# Mutating a minibinder against a Sphingomonas NTF2 family protein

The surface this binder covers is mostly helix, edged by loops, and it mixes aromatic side chains with charged ones. It belongs to a nuclear transport factor 2 (NTF2) family protein from Sphingomonas. The binder is a 74-residue miniprotein.

Target sequence: MSTDANKAIVKRIFNAMAEGDRSAFGDALHPDFAWQATGSSSWSRRWEGLDTVRRDLFRPLFAQFDGQYRSHATRMIAEGDLVMVEVQGDVRTRRGGRYNNQYCYICRFAGGQMIELIEYMDTALIDRELGTYEEALATVKA

Starting binder: QEVRLEMKDPREAEEFVAFAERFLRENMRGEGYLKAVEALREAARRRGFDASDEDVLAAVDYFMGFGPEPRPAR

Backbone model:
């Protein structure tokens, strides 16, 4: 898949995310998809495999939100199988605050599917607005 | 990847998915994840579904756009 095709996929994803629609993102993910959050927070770790990412990242993360999460791309560059995108998010949290992180995502593609996302973000904002990853896991465990 | 419900009766599973999708669309548009989970759990219980916590979570994941449509058990 070409660099321009991968960039177009990411553009479609974040055009939809601006309206709160995550379906284009979900449809683009490879079964082996891995998400890595960088930094030094309790959320700073790597999840490997699409099922693991859904269960162990997306569920506990979205459980911290009180409303519809929206995000939009501000800048995007691409080379080879990588697309780098700067993103602004926004959502109210169940803690009563606002989680409006600024991200840089490095998205790696294989065969037209995203197989890896490396997230650079403000970890101080994560700690302040979302609390710990362990607390987040507790909110979705039976 | 495929997500399968834990409830065992395939007919009940199909009815639950249809019910969950309709309930969430009609009542929980724009609401947060935990509110949707709590509301669906309560609504499913009142309707007599044998939905586990994982079944409820799978249906809400689908509604929120980060999980596939759940399927009946094999």
């Amino acid at each position: 898949m070409s660099t321009d095709a991968n960039k177009a996929i990411v553009k479609r994803i974040f055009n939809a995310m601006a309206e709160g629609d995550r379906s284009a993102f979900g449809d683009a993910l490879h079964p082996d998809f891995a998400w890595q959050a960088t930094g030094s927070s309790s959320w700073s770790r790597r999840w490997e495999g699409l099922d693991t990412v859904r269960r162990d990242l997306f569920r506990p993360l979205f459980a911290q939100f009180d409303g519809q999460y929206r995000s939009h791309a501000t800048r995007m560059i691409a080379e080879g199988d990588l697309v780098m995108v700067e993103v602004q998010g926004d959502v109210r949290t169940r803690r009563g605050g606002r989680y409006n992180n600024q991200y840089c995502y490095i998205c790696r593609f294989a065969g037209g599917q995203m197989i890896e996302l490396i997230e650079y973000m403000d970890t101080a904002l994560i700690d302040r607005e979302l609390g710990t990853y362990e607390e987040a896991l507790a909110t979705v465990k039976a | 990847q495929e997500v399968r419900l834990e409830m065992k009766d395939p007919r009940e599973a199909e009815e639950f998915v249809a019910f969950a999708e309709r309930f969430l669309r009609e009542n929980m548009r724009g609401e947060g994840y935990l509110k949707a989970v709590e509301a669906l759990r309560e609504a499913a219980r009142r309707r007599g579904f044998d939905a586990s916590d994982e079944d409820v979570l799978a249906a809400v994941d689908y509604f929120m756009g980060f999980g596939p449509e759940p399927r009946p058990a094999r």

All structures and changes in binding described here are computed, not measured. Each trial mutates the reference, meaning the best design so far, and is compared with it. Mutations are carried forward only when their variant becomes the reference, and they always refer to binder positions.

## Trial 1: Y33I/D61S

Q: The binder's Tyr33, in helix 2, rests on target Phe62 and Ala63. Its Asp61, in helix 3, lies against target Arg59 in a salt bridge. What happens with isoleucine and serine in their places?

A: Computed binding goes down sharply, and no reliable pose emerges. Losing an aromatic ring and a charge pair together may remove too much support.

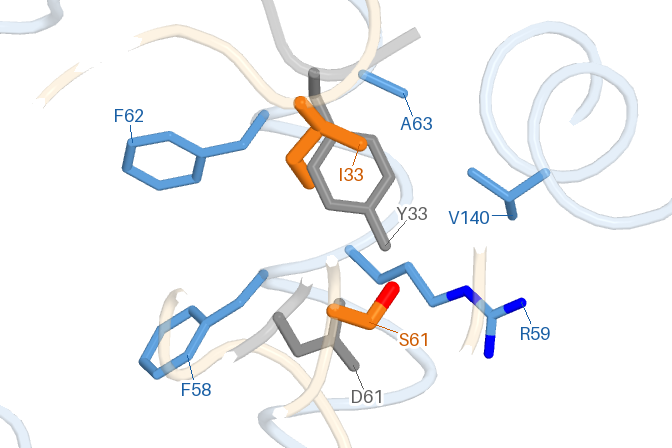
Y33I/D61S near target Arg59, Phe62 and Ala63, with old side chains in gray, new ones in orange and target residues in blue. Here and below, any dashes link polar atoms that lie close in one sampled model; the text goes by what most predictions agree on, which may be fewer bonds.

## Trial 2: L34E/A58Q

Q: Binder Leu34, in helix 2, packs against target Ala63 and Arg94, while Ala58, in helix 3, only grazes target Arg59. How do glutamate and glutamine fare?

A: Predicted binding is much weaker, with the binder's placement uncertain. Glutamate could in principle pair with Arg94, but it may be a poor substitute for leucine's nonpolar contact.

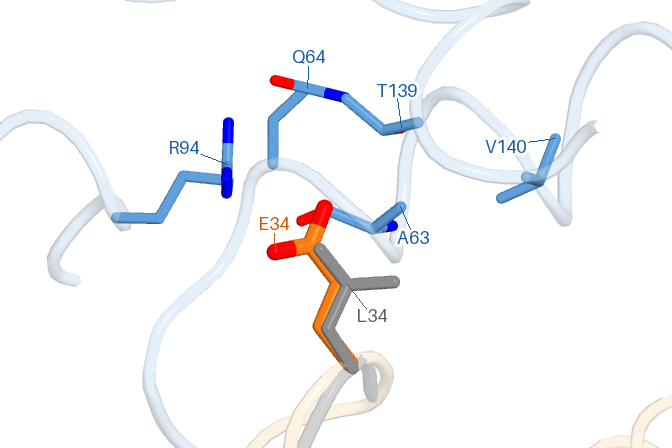
L34E overlaid on the reference pose, near target Ala63 and Arg94.

## Trial 3: K35F/F66Y

Q: Binder Lys35, in helix 2, forms a salt bridge with target Asp66. Binder Phe66, in a loop, touches target Phe58, Arg59 and Phe62 and makes a backbone hydrogen bond to Arg54. What do phenylalanine at 35 and tyrosine at 66 do?

A: The modelled interface deteriorates badly, leaving no trustworthy pose. Phenylalanine cannot keep the salt bridge, and tyrosine may push a hydroxyl into a largely nonpolar spot.

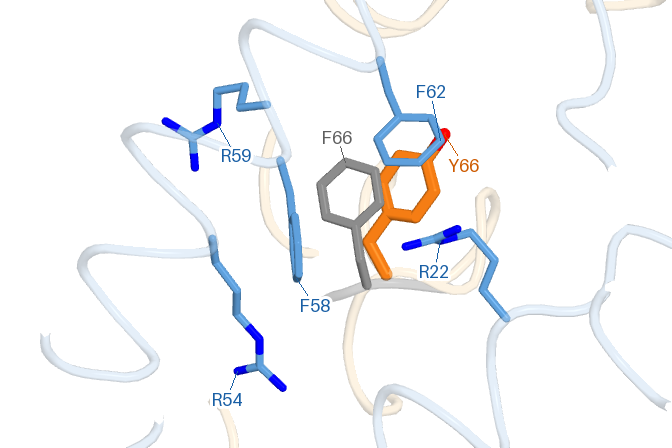
F66Y among target Arg54, Phe58, Arg59 and Phe62.

## Trial 4: Y33F/K35N

Q: Binder Tyr33 sits on target Phe62 and Ala63, and Lys35 pairs with target Asp66. What if the first loses its hydroxyl and the second becomes asparagine?

A: The pair is predicted to weaken binding greatly, and the complex cannot be modelled with confidence. Since the ring survives, the lost charge is a natural suspect, though the hydroxyl may matter too.

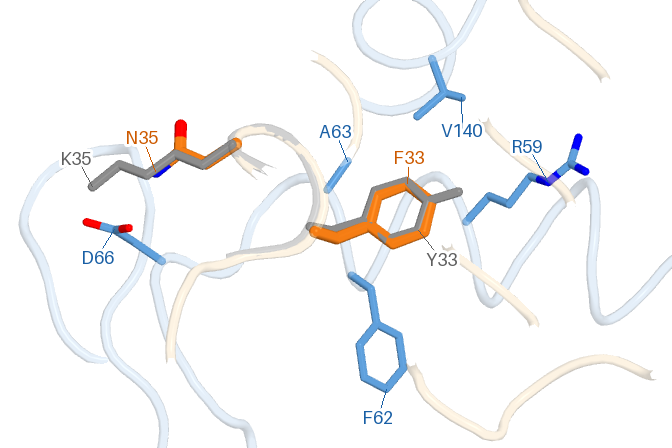
Y33F/K35N overlaid on the reference pose, near target Phe62, Ala63 and Asp66.

## Trial 5: E54Q/D61S

Q: Glu54 and Asp61, both in the binder's helix 3, each form a salt bridge with target Arg59. What comes of making both neutral?

A: Computed binding falls steeply, with no dependable pose. Glutamine and serine can hydrogen bond, but probably cannot replace two negative charges around an arginine.

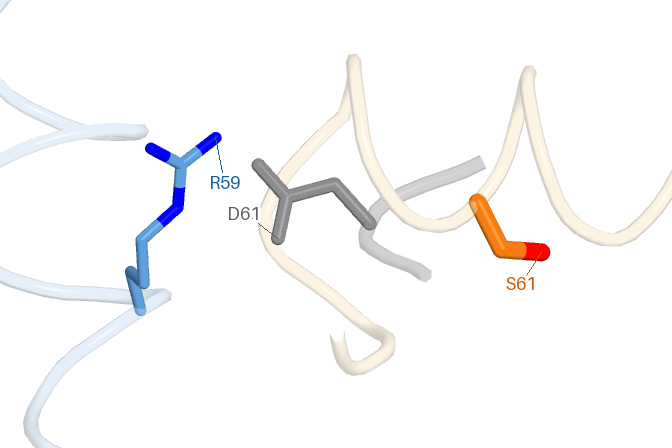
D61S beside target Arg59.

## Trial 6: L57E/M64D

Q: In helix 3, binder Leu57 lies against target Arg59, and Met64 makes a backbone hydrogen bond to target Arg22. How do two acidic replacements fare?

A: This variant is predicted to bind far more weakly. Glu57 and Asp64 do form salt bridges with Arg59 and Arg22 respectively, the backbone bond remains, and binder Tyr33 gains contact with Arg59. However, the binder loses its Glu54 salt bridge, along with contacts from Gln1 to target Pro31 and Pro68 to target Arg54. Glu57 may simply compete with Glu54 for the same arginine.

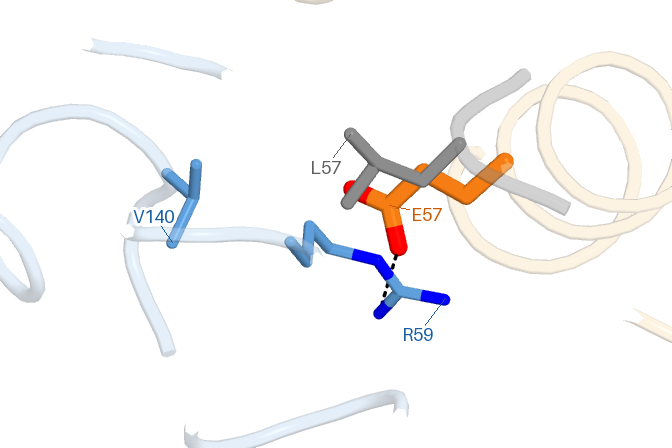
L57E near target Arg59 and Val140.

## Trial 7: L34H/E54D

Q: Binder Leu34 contacts target Ala63 and Arg94, and Glu54 pairs with target Arg59. What follows from a histidine and a shorter acid?

A: Predicted binding is weaker. His34 keeps both contacts and adds a hydrogen bond to the Ala63 backbone, but Asp54 finds no stable partner, perhaps for lack of reach. The binder shifts, separating its Gln1, Tyr33 and Leu57 from target Pro31, Phe62 and Arg59 respectively.

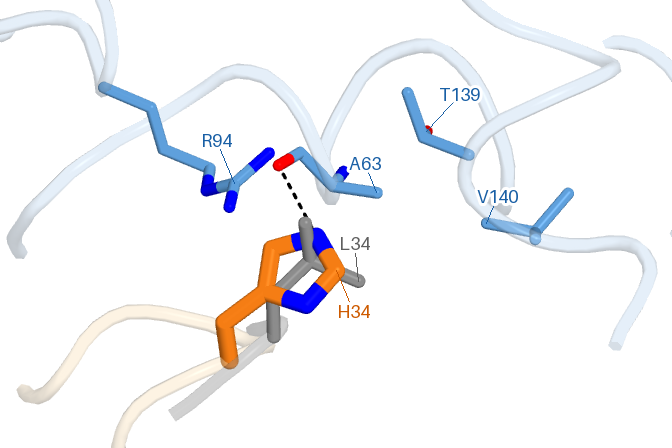
L34H near target Ala63 and Arg94.

## Trial 8: Y33E/E54M

Q: Binder Tyr33 covers target Phe62 and Ala63, while Glu54 bridges to target Arg59. What if position 33 gains a charge and position 54 loses one?

A: The modelled interface deteriorates severely, and the binder has no clear position. Both changes look mismatched: glutamate would face nonpolar side chains, and methionine cannot form a salt bridge.

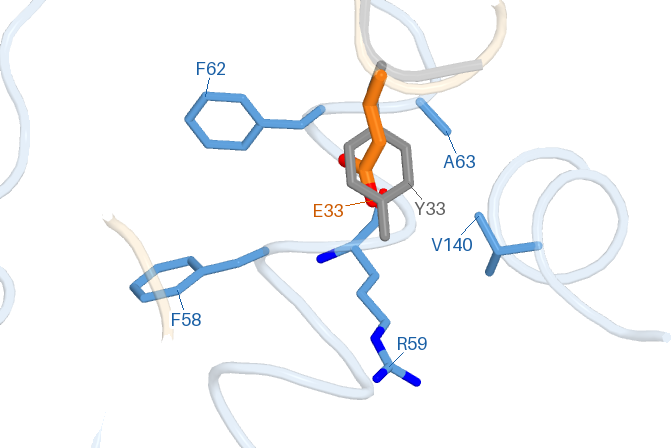
Y33E overlaid on the reference pose, near target Phe62 and Ala63.

## Trial 9: L34R/D61V

Q: Binder Leu34 leans on target Ala63 and Arg94, and Asp61 pairs with target Arg59. How do arginine and valine compare?

A: Computed binding goes down a long way, without a credible pose. The new arginine may repel Arg94, while valine leaves Arg59 with one less acidic partner.

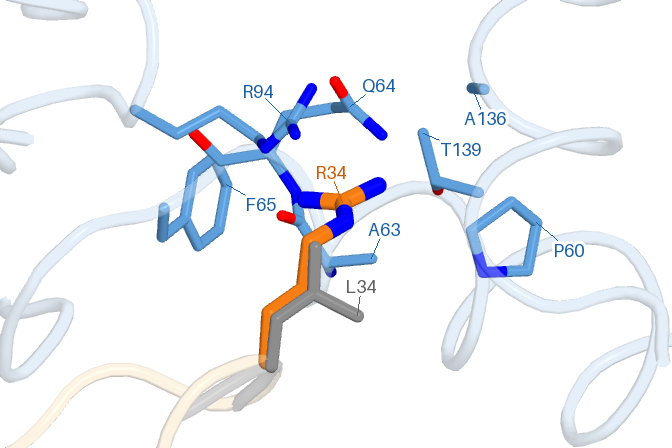
L34R overlaid on the reference pose, near target Ala63 and Arg94.

## Trial 10: G32Q/Y33L

Q: Gly32, in a binder loop, brushes target Phe65, Asp66 and Gly67. Its neighbour Tyr33 lies on target Phe62 and Ala63. What do glutamine and leucine bring?

A: They are predicted to weaken binding markedly, and the pose is unresolved. Replacing glycine may strain or crowd the loop, and leucine may not reproduce tyrosine's fit.

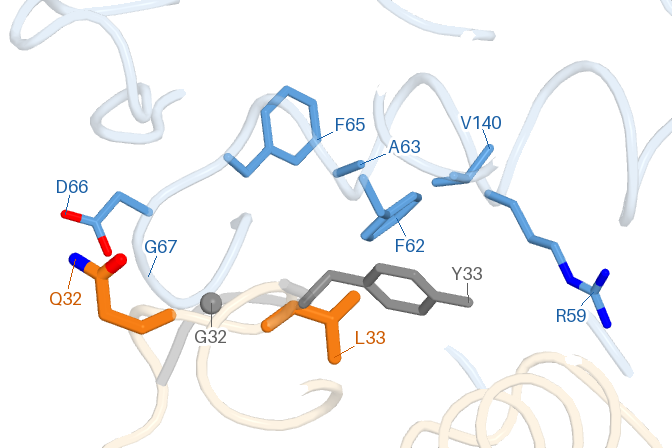
G32Q/Y33L overlaid on the reference pose, near target Phe62, Ala63, Phe65 and Asp66.

## Trial 11: Q1Y/Y33V

Q: Gln1, at the binder's N-terminus, touches target Pro31, and Tyr33 meets target Phe62 and Ala63. What if the terminus takes a tyrosine and position 33 a valine?

A: Predicted binding is far weaker, with no convincing pose. Valine is small and tends to suit helices poorly, so it may fail to fill in for tyrosine. The terminal mutation could also contribute.

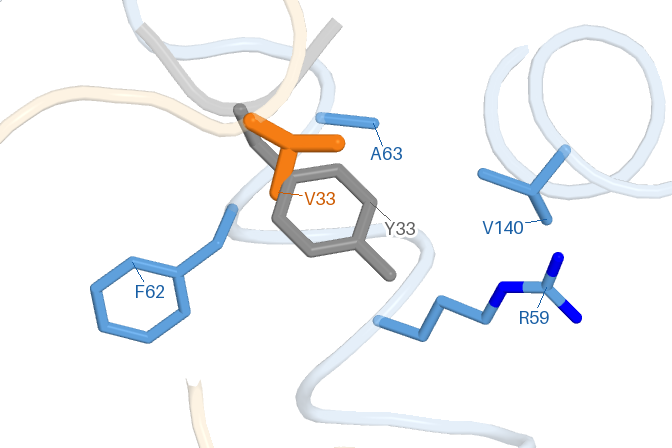
Y33V near target Phe62 and Ala63.

## Trial 12: G30Q/M64Q

Q: Gly30, in a binder loop, skims target Gly67 and Gln68, and Met64 bonds through its backbone to target Arg22. What does glutamine do at both sites?

A: Computed binding goes up substantially, and this variant becomes the reference. Gln30 still only skims the target, and Gln64 keeps the backbone bond. Binder Asp61 stops packing against target Arg59 but retains its salt bridge. These contacts do not explain the gain.

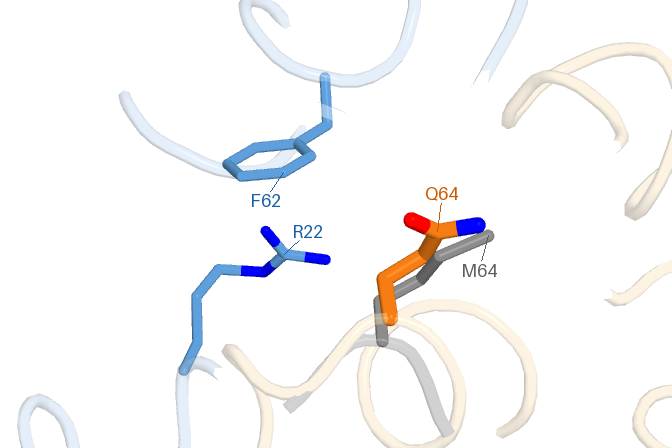
M64Q near target Arg22 and Phe62.

## Trial 13: K35H/F66R

Q: Binder Lys35 pairs with target Asp66, and binder Phe66 nestles against target Phe58, Arg59 and Phe62, with a backbone bond to Arg54. How do histidine and arginine fare?

A: The variant is predicted to bind much more weakly, and its pose is unreliable. Histidine is mostly uncharged at neutral pH, and arginine would bring positive charge to a nonpolar patch already bordered by arginines.

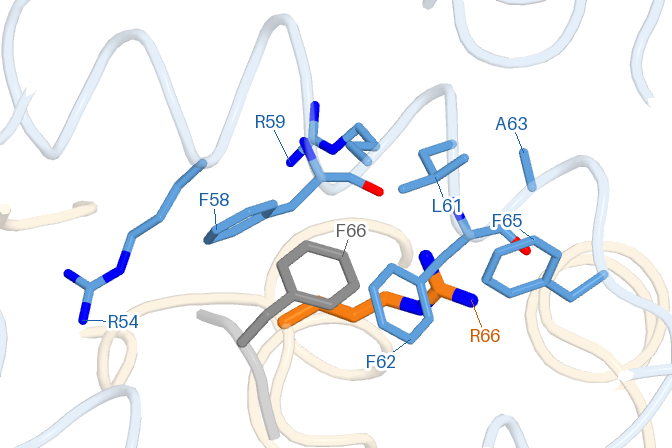
F66R overlaid on the reference pose, near target Arg54, Phe58, Arg59 and Phe62.

## Trial 14: L34F/Q64K

Q: Binder Leu34 fits against target Ala63 and Arg94, and binder Gln64 has a backbone bond to target Arg22. What about phenylalanine and lysine?

A: The modelled interface deteriorates sharply, with no well-defined pose. The ring may be too bulky for leucine's place, or the lysine may repel Arg22.

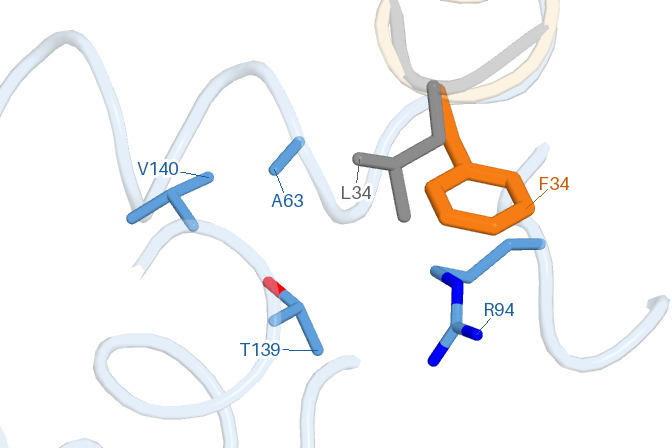
L34F overlaid on the reference pose, near target Ala63 and Arg94.

## Trial 15: Q1M/Q64L

Q: The binder's Gln1 touches target Pro31, and its Gln64 makes the backbone bond to target Arg22. What happens when both turn hydrophobic?

A: Computed binding goes down. Met1 keeps Pro31 and also reaches target Asp51, while Leu64 preserves the backbone bond, so the contacts offer no clear reason.

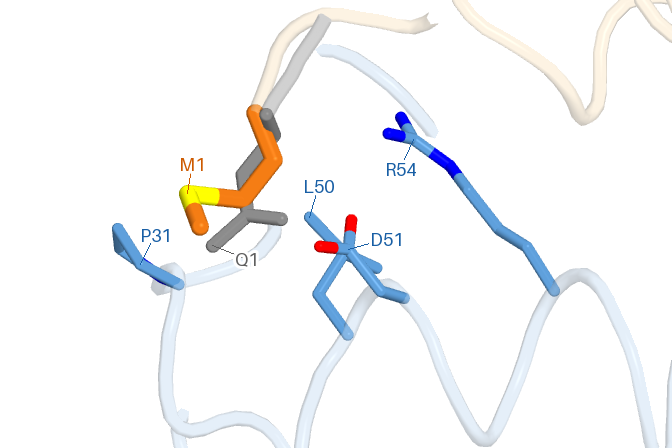
Q1M near target Pro31 and Asp51.

## Trial 16: Q1R/L57R

Q: Binder Gln1 sits by target Pro31, and Leu57 rests on target Arg59. What is the effect of two arginines?

A: They are predicted to weaken binding considerably. The binder adopts a different pose, in which Arg1 forms a salt bridge with target Asp66 and Arg57 has no lasting contact. Repulsion between Arg57 and target Arg59 may help drive the move.

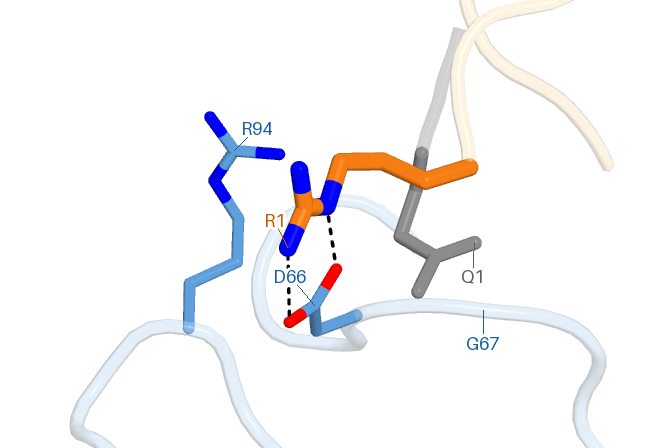
Q1R near target Asp66, Gly67 and Arg94, with the old binder overlaid on the variant's pose.

## Trial 17: Y33W/Q64N

Q: In the current reference, binder Tyr33 touches target Arg59, Phe62 and Ala63, and binder Gln64 bonds through its backbone to target Arg22. How do a larger ring and a shorter amide compare?

A: Predicted binding is much weaker. Trp33 extends to target Val140, and Asn64 adds a hydrogen bond to Arg22. Binder Asp61 regains packing against Arg59, and binder Phe66 trades Arg59 for Arg22. But binder Leu34 loses both Ala63 and Arg94, suggesting that the larger ring may lever its neighbour off the target.

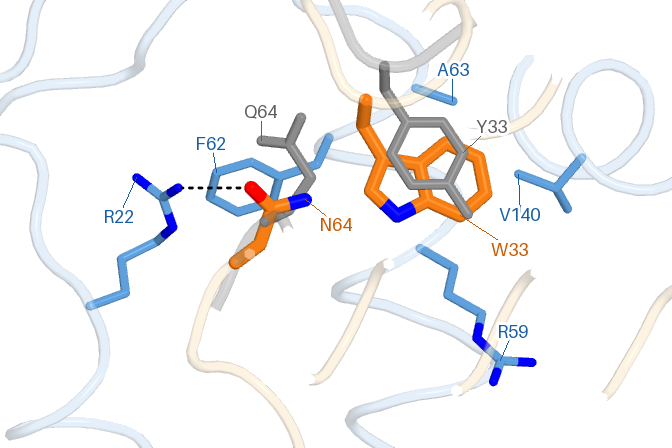
Y33W/Q64N near target Arg22, Arg59, Phe62, Ala63 and Val140.

## Trial 18: Q30G/F66I

Q: Binder Gln30 lightly touches target Gly67 and Gln68. Binder Phe66 contacts target Phe58, Arg59 and Phe62, with a backbone bond to Arg54. What if glycine returns at 30 and isoleucine takes 66?

A: The modelled interface improves, making this the new reference. Gly30 remains marginal, while Ile66 packs against target Arg22, Phe58 and Phe62. The backbone bonds from binder positions 64 and 66 disappear, and binder Tyr33 gains a backbone-to-backbone hydrogen bond with target Phe65. A compact nonpolar side chain may let the binder settle better, though the two mutations are not tested separately.

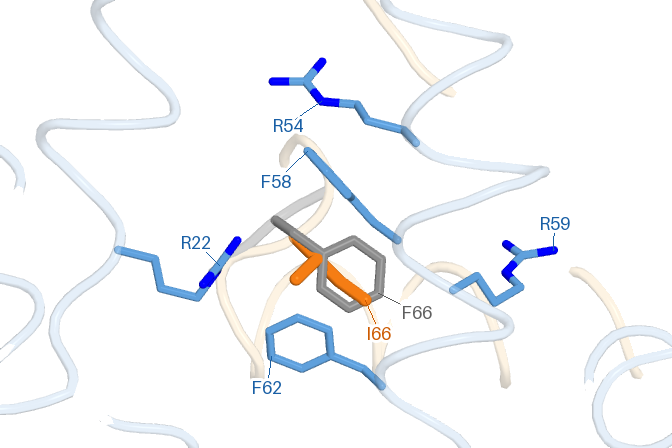
F66I among target Arg22, Arg54, Phe58, Arg59 and Phe62.

## The resulting design

The best design is the one from trial 18. With position 30 back to glycine, it differs from the start only by M64Q/F66I. It is predicted to bind far more tightly than the starting binder, and its interface is modelled with confidence.

Final binder: QEVRLEMKDPREAEEFVAFAERFLRENMRGEGYLKAVEALREAARRRGFDASDEDVLAAVDYFQGIGPEPRPAR

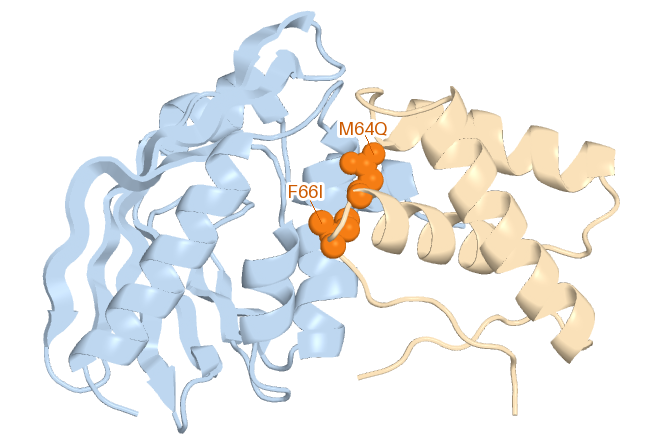
The final complex, with the target in pale blue, the binder in pale orange and side chains that differ from the start as orange spheres.

## What this target wants

Every trial changes two positions, so preferences at single sites are inferences. The predictions favor a nonpolar core over target Phe58, Phe62 and Ala63, supplied by binder Tyr33, Leu34 and Ile66. Every variant that replaces Tyr33 or Leu34 has weaker predicted binding. At 66 they favor a compact hydrophobic side chain over tyrosine or arginine, and at 64, glutamine, for reasons the contacts leave open.

Around that core, the predictions favor matched charges: binder Lys35 for target Asp66, and binder Glu54 and Asp61 for target Arg59, with Leu57 lying against that arginine. They disfavor neutralizing these charges, shortening Glu54, putting either charge at 57, or placing positive side chains near the target's arginines. Extra salt bridges and hydrogen bonds do not pay off in these models when established contacts are lost along the way.